Reading a nanobody interface, one mutant at a time

The target is a GYD domain-containing protein from the Terrabacteria group of bacteria, and the sequence used here may be just one domain of it.

Target sequence: MLRPIPSAREGGTEMPVYVTLIKWTDQGRKAAADLPARVAQVDQRIQQAGGKVLGNYLTMGRFDQVAVIEVPDDETAAKLAIVVAGRGNATTETLRAFTMEEMKKLI

The binder is a nanobody, a single antibody domain of 113 residues.

Starting sequence: DVQLQASGGGSVQAGGSLRLSCVASQNIFSKSANGWYRQVPGSQRERVALIYKDNATYAGSVEGRFTISRDNAKNSIYLQMNNLKPEDSAVYYCRAGRSRIYWGQGTQVTVSS

Predicted complex (target, then binder):
């Protein structure tokens, strides 16, 4: 084959970062013993997409968890949010985030 | 099961170039997250470059110096590494997969001052 996928589409940028704000539902709170397994399943989906968990925290206050992740694009982030919400244990708000270094290029 | 065969590593002086290749035993690169990772002893394997849906992303430390490419007809991905630095020394692993993740055996890159 004489036509490899052109490198021009690589973009040359770092993988997008997303901040996920997580509130447990009543169902999720009652099933707290399953939390490690639920986190592992989400981590596996992120790894399958080539992404990475940059941080994951149990939080006090308005949200129950905050996760910072890298996944390749908005569609992947959206699919992950839909899967999480569809299990009924949590609702999420997802923020597309930019590092301080990336912010310098935007301003 | 898919087998990935990585090659192209070696020793080079700082400023030099190497091109890594990874050949899959079957067509797997067209619809999966594919790329190159590297590992230094005592550290976690880190992502260097990834292709997903025709978009490439890079670790900040290699941006502008490394270029990933894919040739689906040859079941291969490549990593062109230019302006190599001693801190790029590592074992480089190719990765492919969808529900299952496959890793190549690794190829050593050693960059001398």
């Amino acid at each position: 084959m004489l036509r490899p996928i052109p490198s021009a589409r690589e973009g040359g940028t770092e993988m997008p970062v997303y901040v996920t704000l997580i509130k447990w539902t009543d169902q999720g709170r009652k099933a707290a013993a399953d939390l490690p397994a639920r986190v592992a399943q989400v981590d596996q989906r992120i790894q399958q997409a080539g992404g990475k968990v940059l941080g994951n925290y149990l939080t006090m206050g308005r949200f129950d968890q905050v996760a910072v992740i890298e996944v390749p694009d908005d569609e992947t982030a959206a699919k992950l949010a839909i899967v999480v919400a569809g299990r009924g244990n949590a609702t999420t708000e997802t923020l597309r985030a930019f590092t301080m270094e990336e912010m310098k290029k935007l301003i | 099961d898919v087998q990935l065969q990585a090659s192209g590593g070696g020793s080079v002086q700082a400023g030099g170039s190497l091109r890594l290749s990874c050949v899959a035993s079957q067509n797997i690169f067209s619809k999966s997250a594919n790329g190159w990772y590297r590992q230094v002893p005592g550290s976690q394997r880190e992502r260097v470059a990834l292709i997903y849906k025709d978009n490439a992303t890079y670790a900040g430390s290699v941006e502008g110096r490394f270029t990933i490419s894919r040739d689906n007809a040859k079941n291969s991905i490549y990593l062109q590494m230019n302006n190599l630095k001693p801190e790029d020394s590592a074992v480089y692993y190719c990765r492919a997969g969808r529900s299952r993740i496959y890793w190549g055996q690794g190829t050593q890159v050693t960059v001398s001052s």

The site on the target spans a loop from G11 to P16, the end of a helix at Q47 to A49 with G50 and G51 beyond it, and a patch from E70 to T76 rich in acidic residues. Both chains are numbered sequentially, with no antibody numbering scheme. Every structure and outcome here is computed, and nothing has been measured.

At the start, the binder's CDR2 loop lies against the target's G12 to M15, G50, P72, D73 and E75. CDR3 meets target Q47 and Q48, and A33 of CDR1 touches target A49. From the binder's framework, R47 forms a salt bridge with target E70. Each mutant is made from the best design so far, the incumbent, and compared with it. All replacements are in the binder.

What happens with Y52R, in CDR2? Prediction: computed binding goes down. The tyrosine rests against target P72 and D73, whereas the arginine mutant cannot be placed reliably on the target. A positive charge near D73 looks attractive, but it probably does not make up for losing a broad ring against proline.

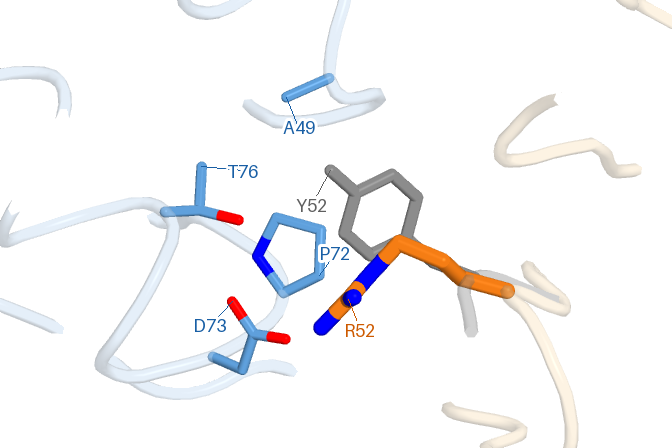
Y52R is laid onto the earlier pose near target A49, P72, D73 and T76, with the old side chain gray, the new one orange and the target's residues blue. The close-ups each come from a single predicted structure, whose polar contacts are dashed; the text goes by what most predictions agree on, which may be fewer bonds.

How does Y52H fare? Prediction: the modelled interaction gets weaker. Histidine keeps a ring, but a smaller and more polar one, and no dependable pose emerges. The surface at target P72 may need more nonpolar area than histidine offers.

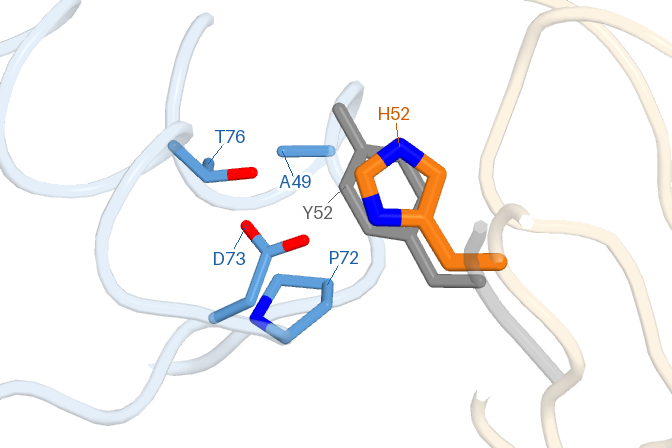
Y52H is shown with target A49, P72, D73 and T76.

What does A56L, also in CDR2, do? Prediction: it comes out ahead and becomes the incumbent. Alanine and leucine alike only graze target G12 and T13, so direct contact does not explain the gain. Nearby, binder Y52 now reaches target A49 and binder N55 hydrogen-bonds to target D73, while binder K53 loses its salt bridge to D73. Leucine may act by changing how the loop sits.

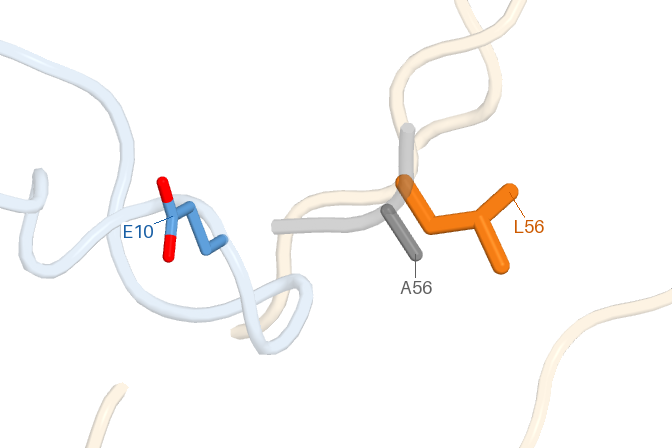
A56L is shown with target E10.

What about T57S, one position along? Prediction: computed binding drops sharply. Threonine lies against target E14 and M15, and with serine the model finds no trustworthy placement. The two differ by just a methyl group, which suggests that this branch matters, either as nonpolar contact or as support for the backbone's shape.

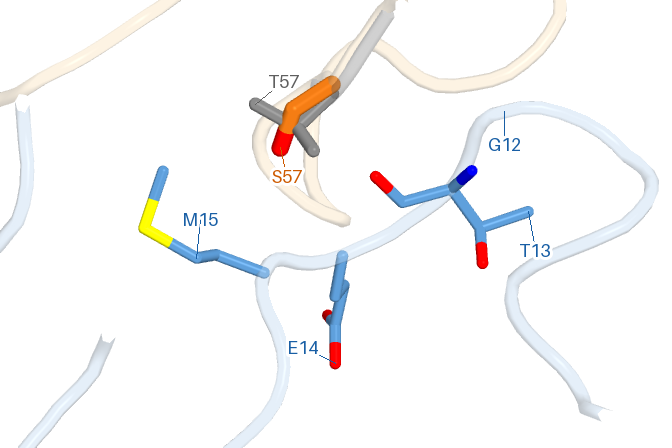
T57S is laid onto the earlier pose beside target G12, T13, E14 and M15.

Where does L56I/I101Y, spanning CDR2 and CDR3, land? Prediction: far behind the incumbent. Binder L56 only brushes target G12 and T13, and I101 only brushes target Q47, yet the mutant's pose is uncertain. Those light contacts do not explain the loss, and it cannot be assigned to either replacement.

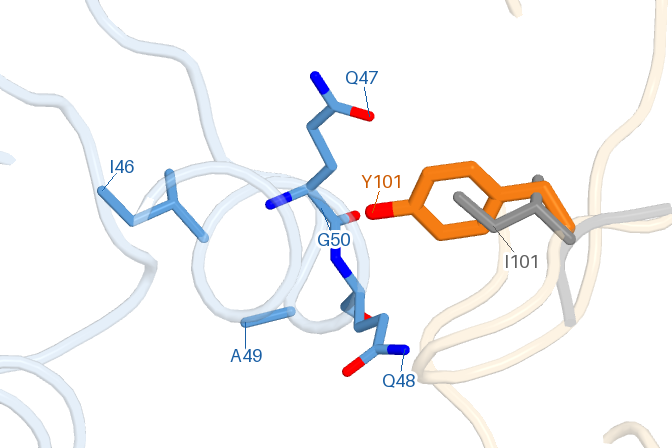
I101Y is laid onto the earlier pose near target I46 to G50.

What follows from L50I, in CDR2? Prediction: the modelled interaction gets much weaker. Leucine sits against target G50, and the isoleucine mutant has no reliable pose. Glycine lacks a side chain, so a partner must fit closely against its backbone. Moving the branch closer to the binder's own backbone may spoil that fit, even at equal size.

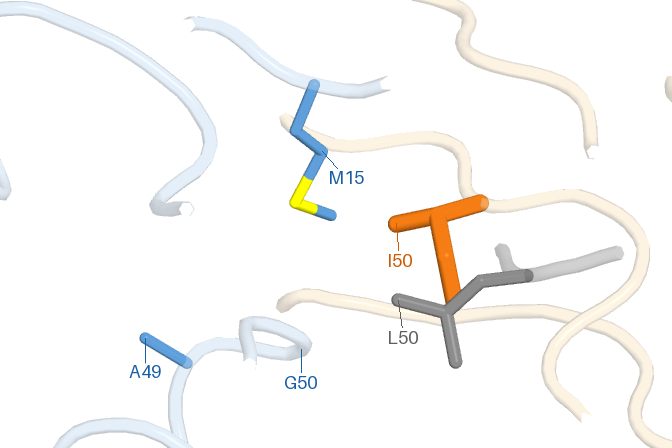
L50I is shown with target M15, A49 and G50.

How does the CDR2 pair Y52N/Y58F compare? Prediction: it greatly diminishes binding. In the incumbent, Y52 covers target A49 and P72, while Y58 lies on target G12 and makes a backbone hydrogen bond with T13. The mutant cannot be positioned with confidence. Losing the large ring at 52 would fit the earlier results there, but Y58F is not tested alone and may contribute.

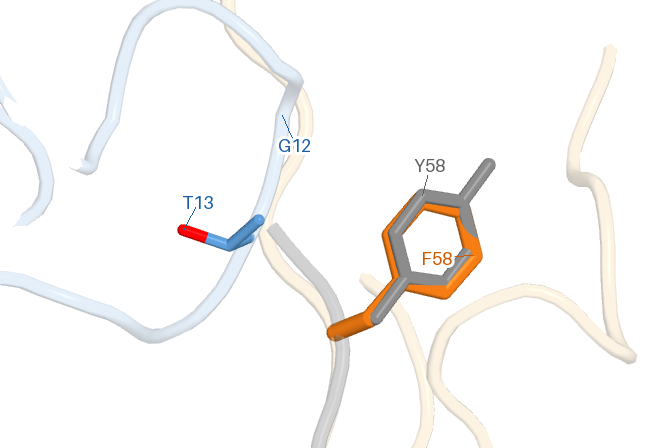
Y58F is laid onto the earlier pose beside target G12 and T13.

What comes of S99T/I101T, both in CDR3? Prediction: computed binding falls a long way. The backbone of S99 hydrogen-bonds to target Q48 and I101 lightly touches Q47, but the mutant has no credible pose. Threonine keeps the hydroxyl at 99 and makes 101 smaller and more polar. This pair alone cannot tell the two effects apart.

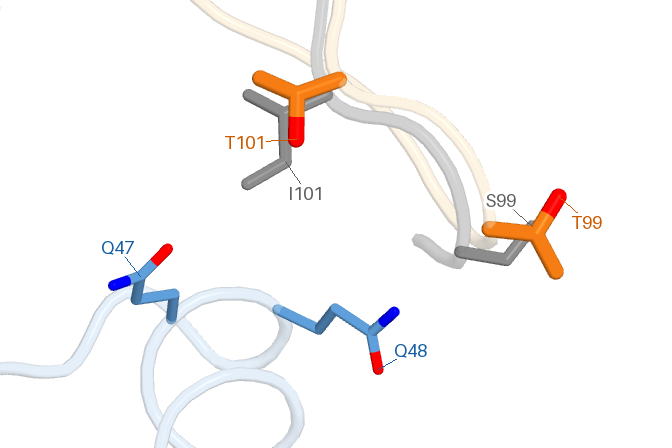
S99T/I101T is laid onto the earlier pose by target Q47 and Q48.

What is the effect of N55K/S99E, in CDR2 and CDR3? Prediction: computed binding goes up, and both replacements carry forward. Where N55 hydrogen-bonds to target D73, K55 bonds to the backbone of target P72. Position 99 keeps its backbone bond to target Q48, and binder Y52 gains a hydrogen bond to target T76. Lysine plausibly suits this acidic neighbourhood, though the gain belongs to the pair.

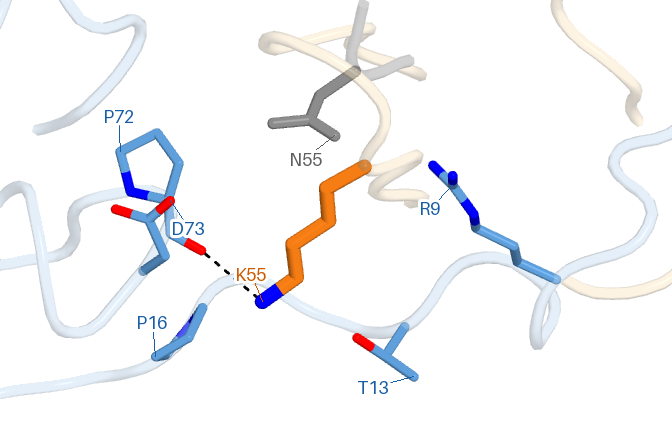
N55K is shown with target R9, T13, P16, P72 and D73.

What does T57W bring? Prediction: the mutant comes out far behind. Threonine contacts target E14 and M15, and tryptophan extends that to T13, P16 and P72. However, hydrogen bonds disappear between binder L56 and target T13, binder G60 and target E14, and binder R95 and target Q48. The bulky ring seems to push the partners out of alignment, so touching more of the target need not help.

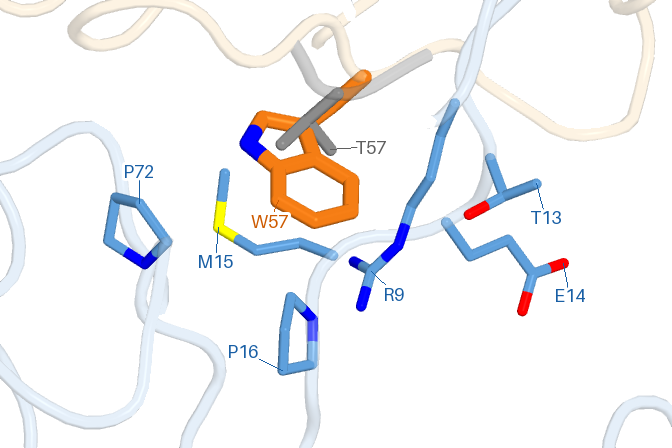
T57W is shown with target R9, T13 to P16, and P72.

How about K53W/E99T, in CDR2 and CDR3? Prediction: the modelled interaction weakens greatly. K53 forms a salt bridge with target E75, although it also lies near the like charge of target K79, and E99 bonds through its backbone to target Q48. The mutant's placement is unresolved. Tryptophan cannot keep the salt bridge, a plausible cost, though this comparison does not separate the replacements.

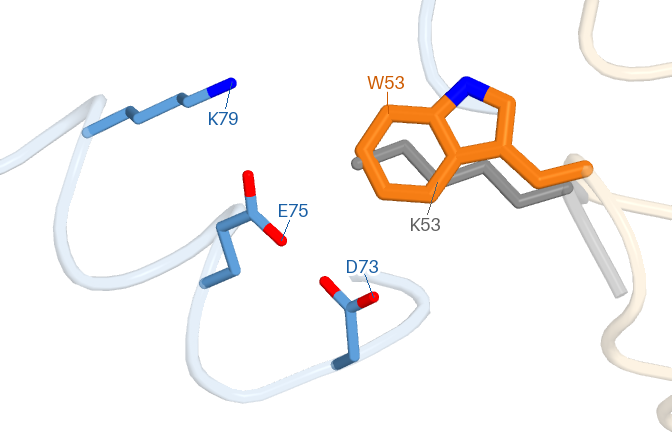
K53W is laid onto the earlier pose near target D73, E75 and K79.

What changes with I101V, in CDR3? Prediction: it diminishes binding. In this incumbent, isoleucine rests on target Q47, whereas valine merely skims Q48, and binder Y52 loses contact with target A49. Being one carbon shorter, valine may lack the reach to steady the binder against the helix.

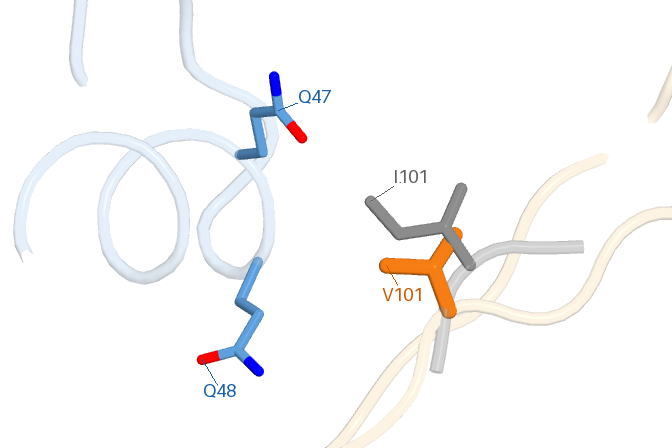
I101V is shown with target Q47 and Q48.

Where does the CDR3 pair R95A/E99L rank? Prediction: its computed affinity is much lower. R95 hydrogen-bonds to the backbone of target Q47 and Q48, E99 also bonds to Q48, and the mutant yields no convincing pose. Arginine suits the exposed carbonyls at a helix end, which alanine cannot bond with through its side chain. That is a likely cost, but leucine at 99 may add its own.

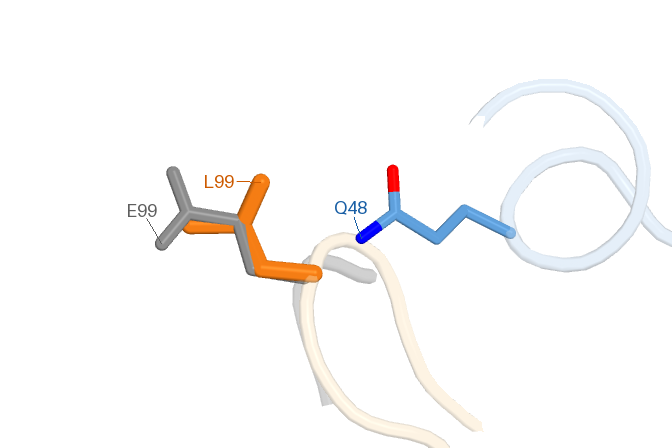
E99L is laid onto the earlier pose beside target Q48.

What happens with K55Q, in CDR2? Prediction: computed binding goes down. Glutamine hydrogen-bonds to the backbone of target P72 just as lysine does, so that contact does not account for the difference. The lost positive charge, close to target D73, is a reasonable explanation.

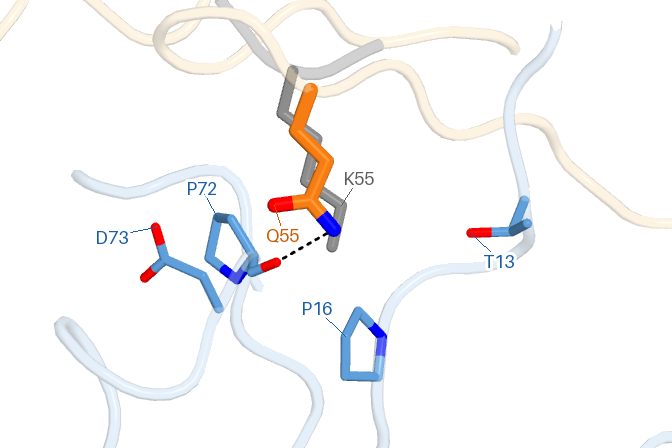
K55Q is shown with target T13, P16, P72 and D73.

What does E99T do on its own? Prediction: the modelled interaction stays about the same, and E99 is retained. The hydrogen bond to target Q48 persists, as suits a bond made by the binder's backbone. Because K53W/E99T comes from this same incumbent, the result points to K53W as the main source of that mutant's predicted loss.

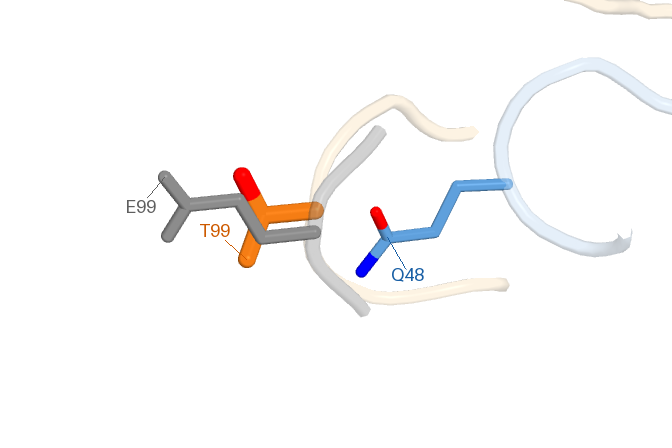
E99T is shown with target Q48.

How does Y52F/T57I, in CDR2, turn out? Prediction: it boosts binding and takes over as the incumbent. Phenylalanine gives up the tyrosine's hydrogen bond to target T76, but keeps contact with A49 and P72 and adds D73. Isoleucine retains the threonine's contacts with target E14 and M15 and also reaches P72. Both swap a hydroxyl for a more nonpolar side chain of similar shape, which probably suits the proline and methionine here. Their separate contributions are unknown.

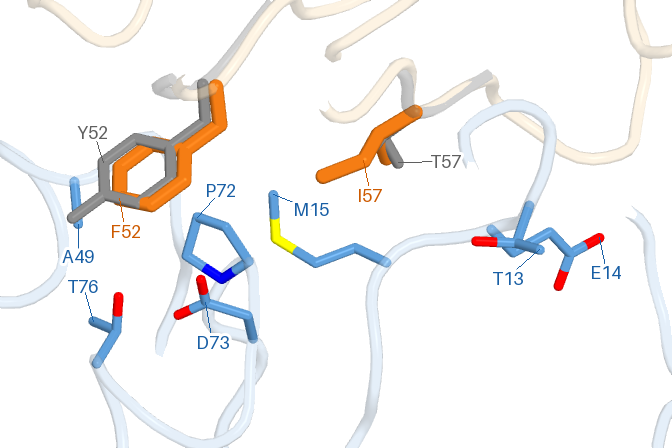
Y52F/T57I is shown with target T13 to M15, A49, P72, D73 and T76.

What about D54T, in the same loop? Prediction: computed binding is essentially unchanged, and D54 stays. Neither side chain keeps a consistent contact with the target, which probably explains why removing the charge matters so little.

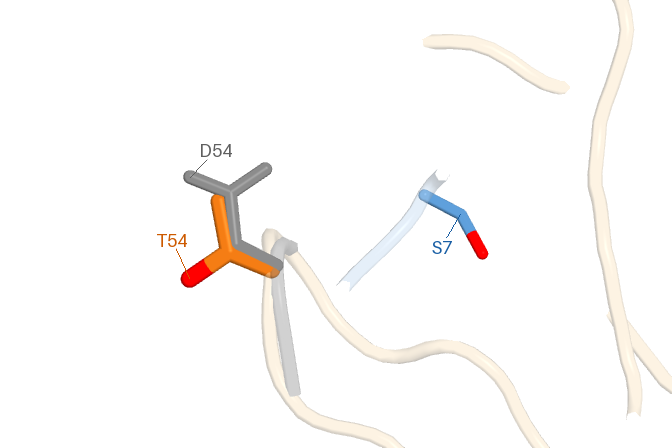
D54T is shown near target S7, with the old binder laid onto the new pose.

What results from K55N/L56A, which restores two starting residues? Prediction: the mutant comes out behind. The bond from K55 to the backbone of target P72 is lost, as is the backbone bond between L56 and target T13. Instead, N55 grazes target I5, A56 rests against it, and binder S69 meets target P4. These contacts near the target's N-terminus apparently do not compensate, in keeping with the earlier results for A56L and K55Q.

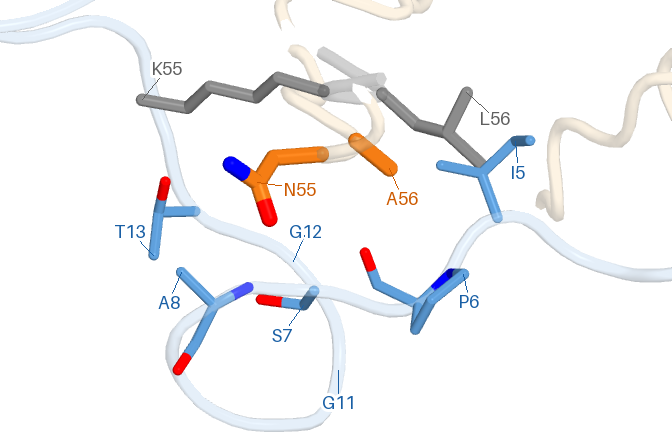
K55N/L56A is shown with target I5 to A8 and G11 to T13.

The best design overall carries Y52F/N55K/L56 in place of A56/T57I/S99E, that is, the five replacements Y52F, N55K, A56L, T57I and S99E. Its predicted binding is far stronger than that of the start, although the modelled interface is only moderately confident.

Final sequence: DVQLQASGGGSVQAGGSLRLSCVASQNIFSKSANGWYRQVPGSQRERVALIFKDKLIYAGSVEGRFTISRDNAKNSIYLQMNNLKPEDSAVYYCRAGRERIYWGQGTQVTVSS

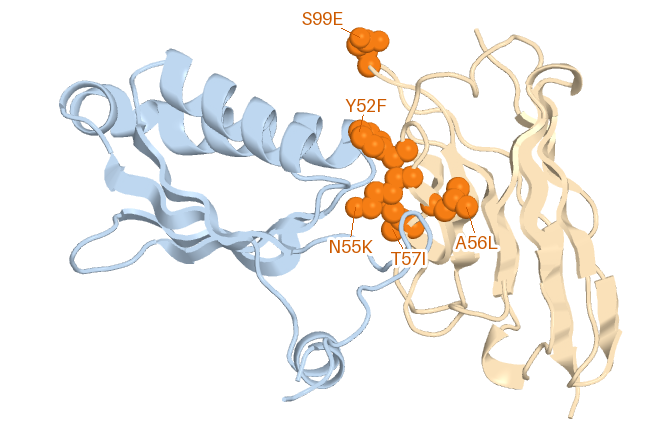
The whole final complex is shown with the target pale blue, the binder pale orange and the side chains that differ from the start as orange spheres.

For this target, the predictions favor a closely fitted CDR2. They prefer a large, mostly nonpolar ring at binder position 52, over target A49 and P72, and a medium, branched side chain at 57, against target E14 and M15, with F52 and I57 the best pairing tried. Leucine is favored at 50, against target G50, and at 56, where the backbone joins that of Y58 in bonding to target T13. Lysines at 53 and 55 suit the acidic patch around target D73 and E75. The binder's R47 keeps its salt bridge to target E70, though it is never varied.

At the target's helix end, the predictions favor keeping binder R95 for the backbone of Q47 and Q48, with isoleucine at 101 alongside. Positions 54 and 99 each tolerate threonine. The things to avoid are arginine or histidine at 52, isoleucine at 50, a tiny or very bulky residue at 57, a shorter side chain at 101, and loss of the positive charges facing the acidic patch.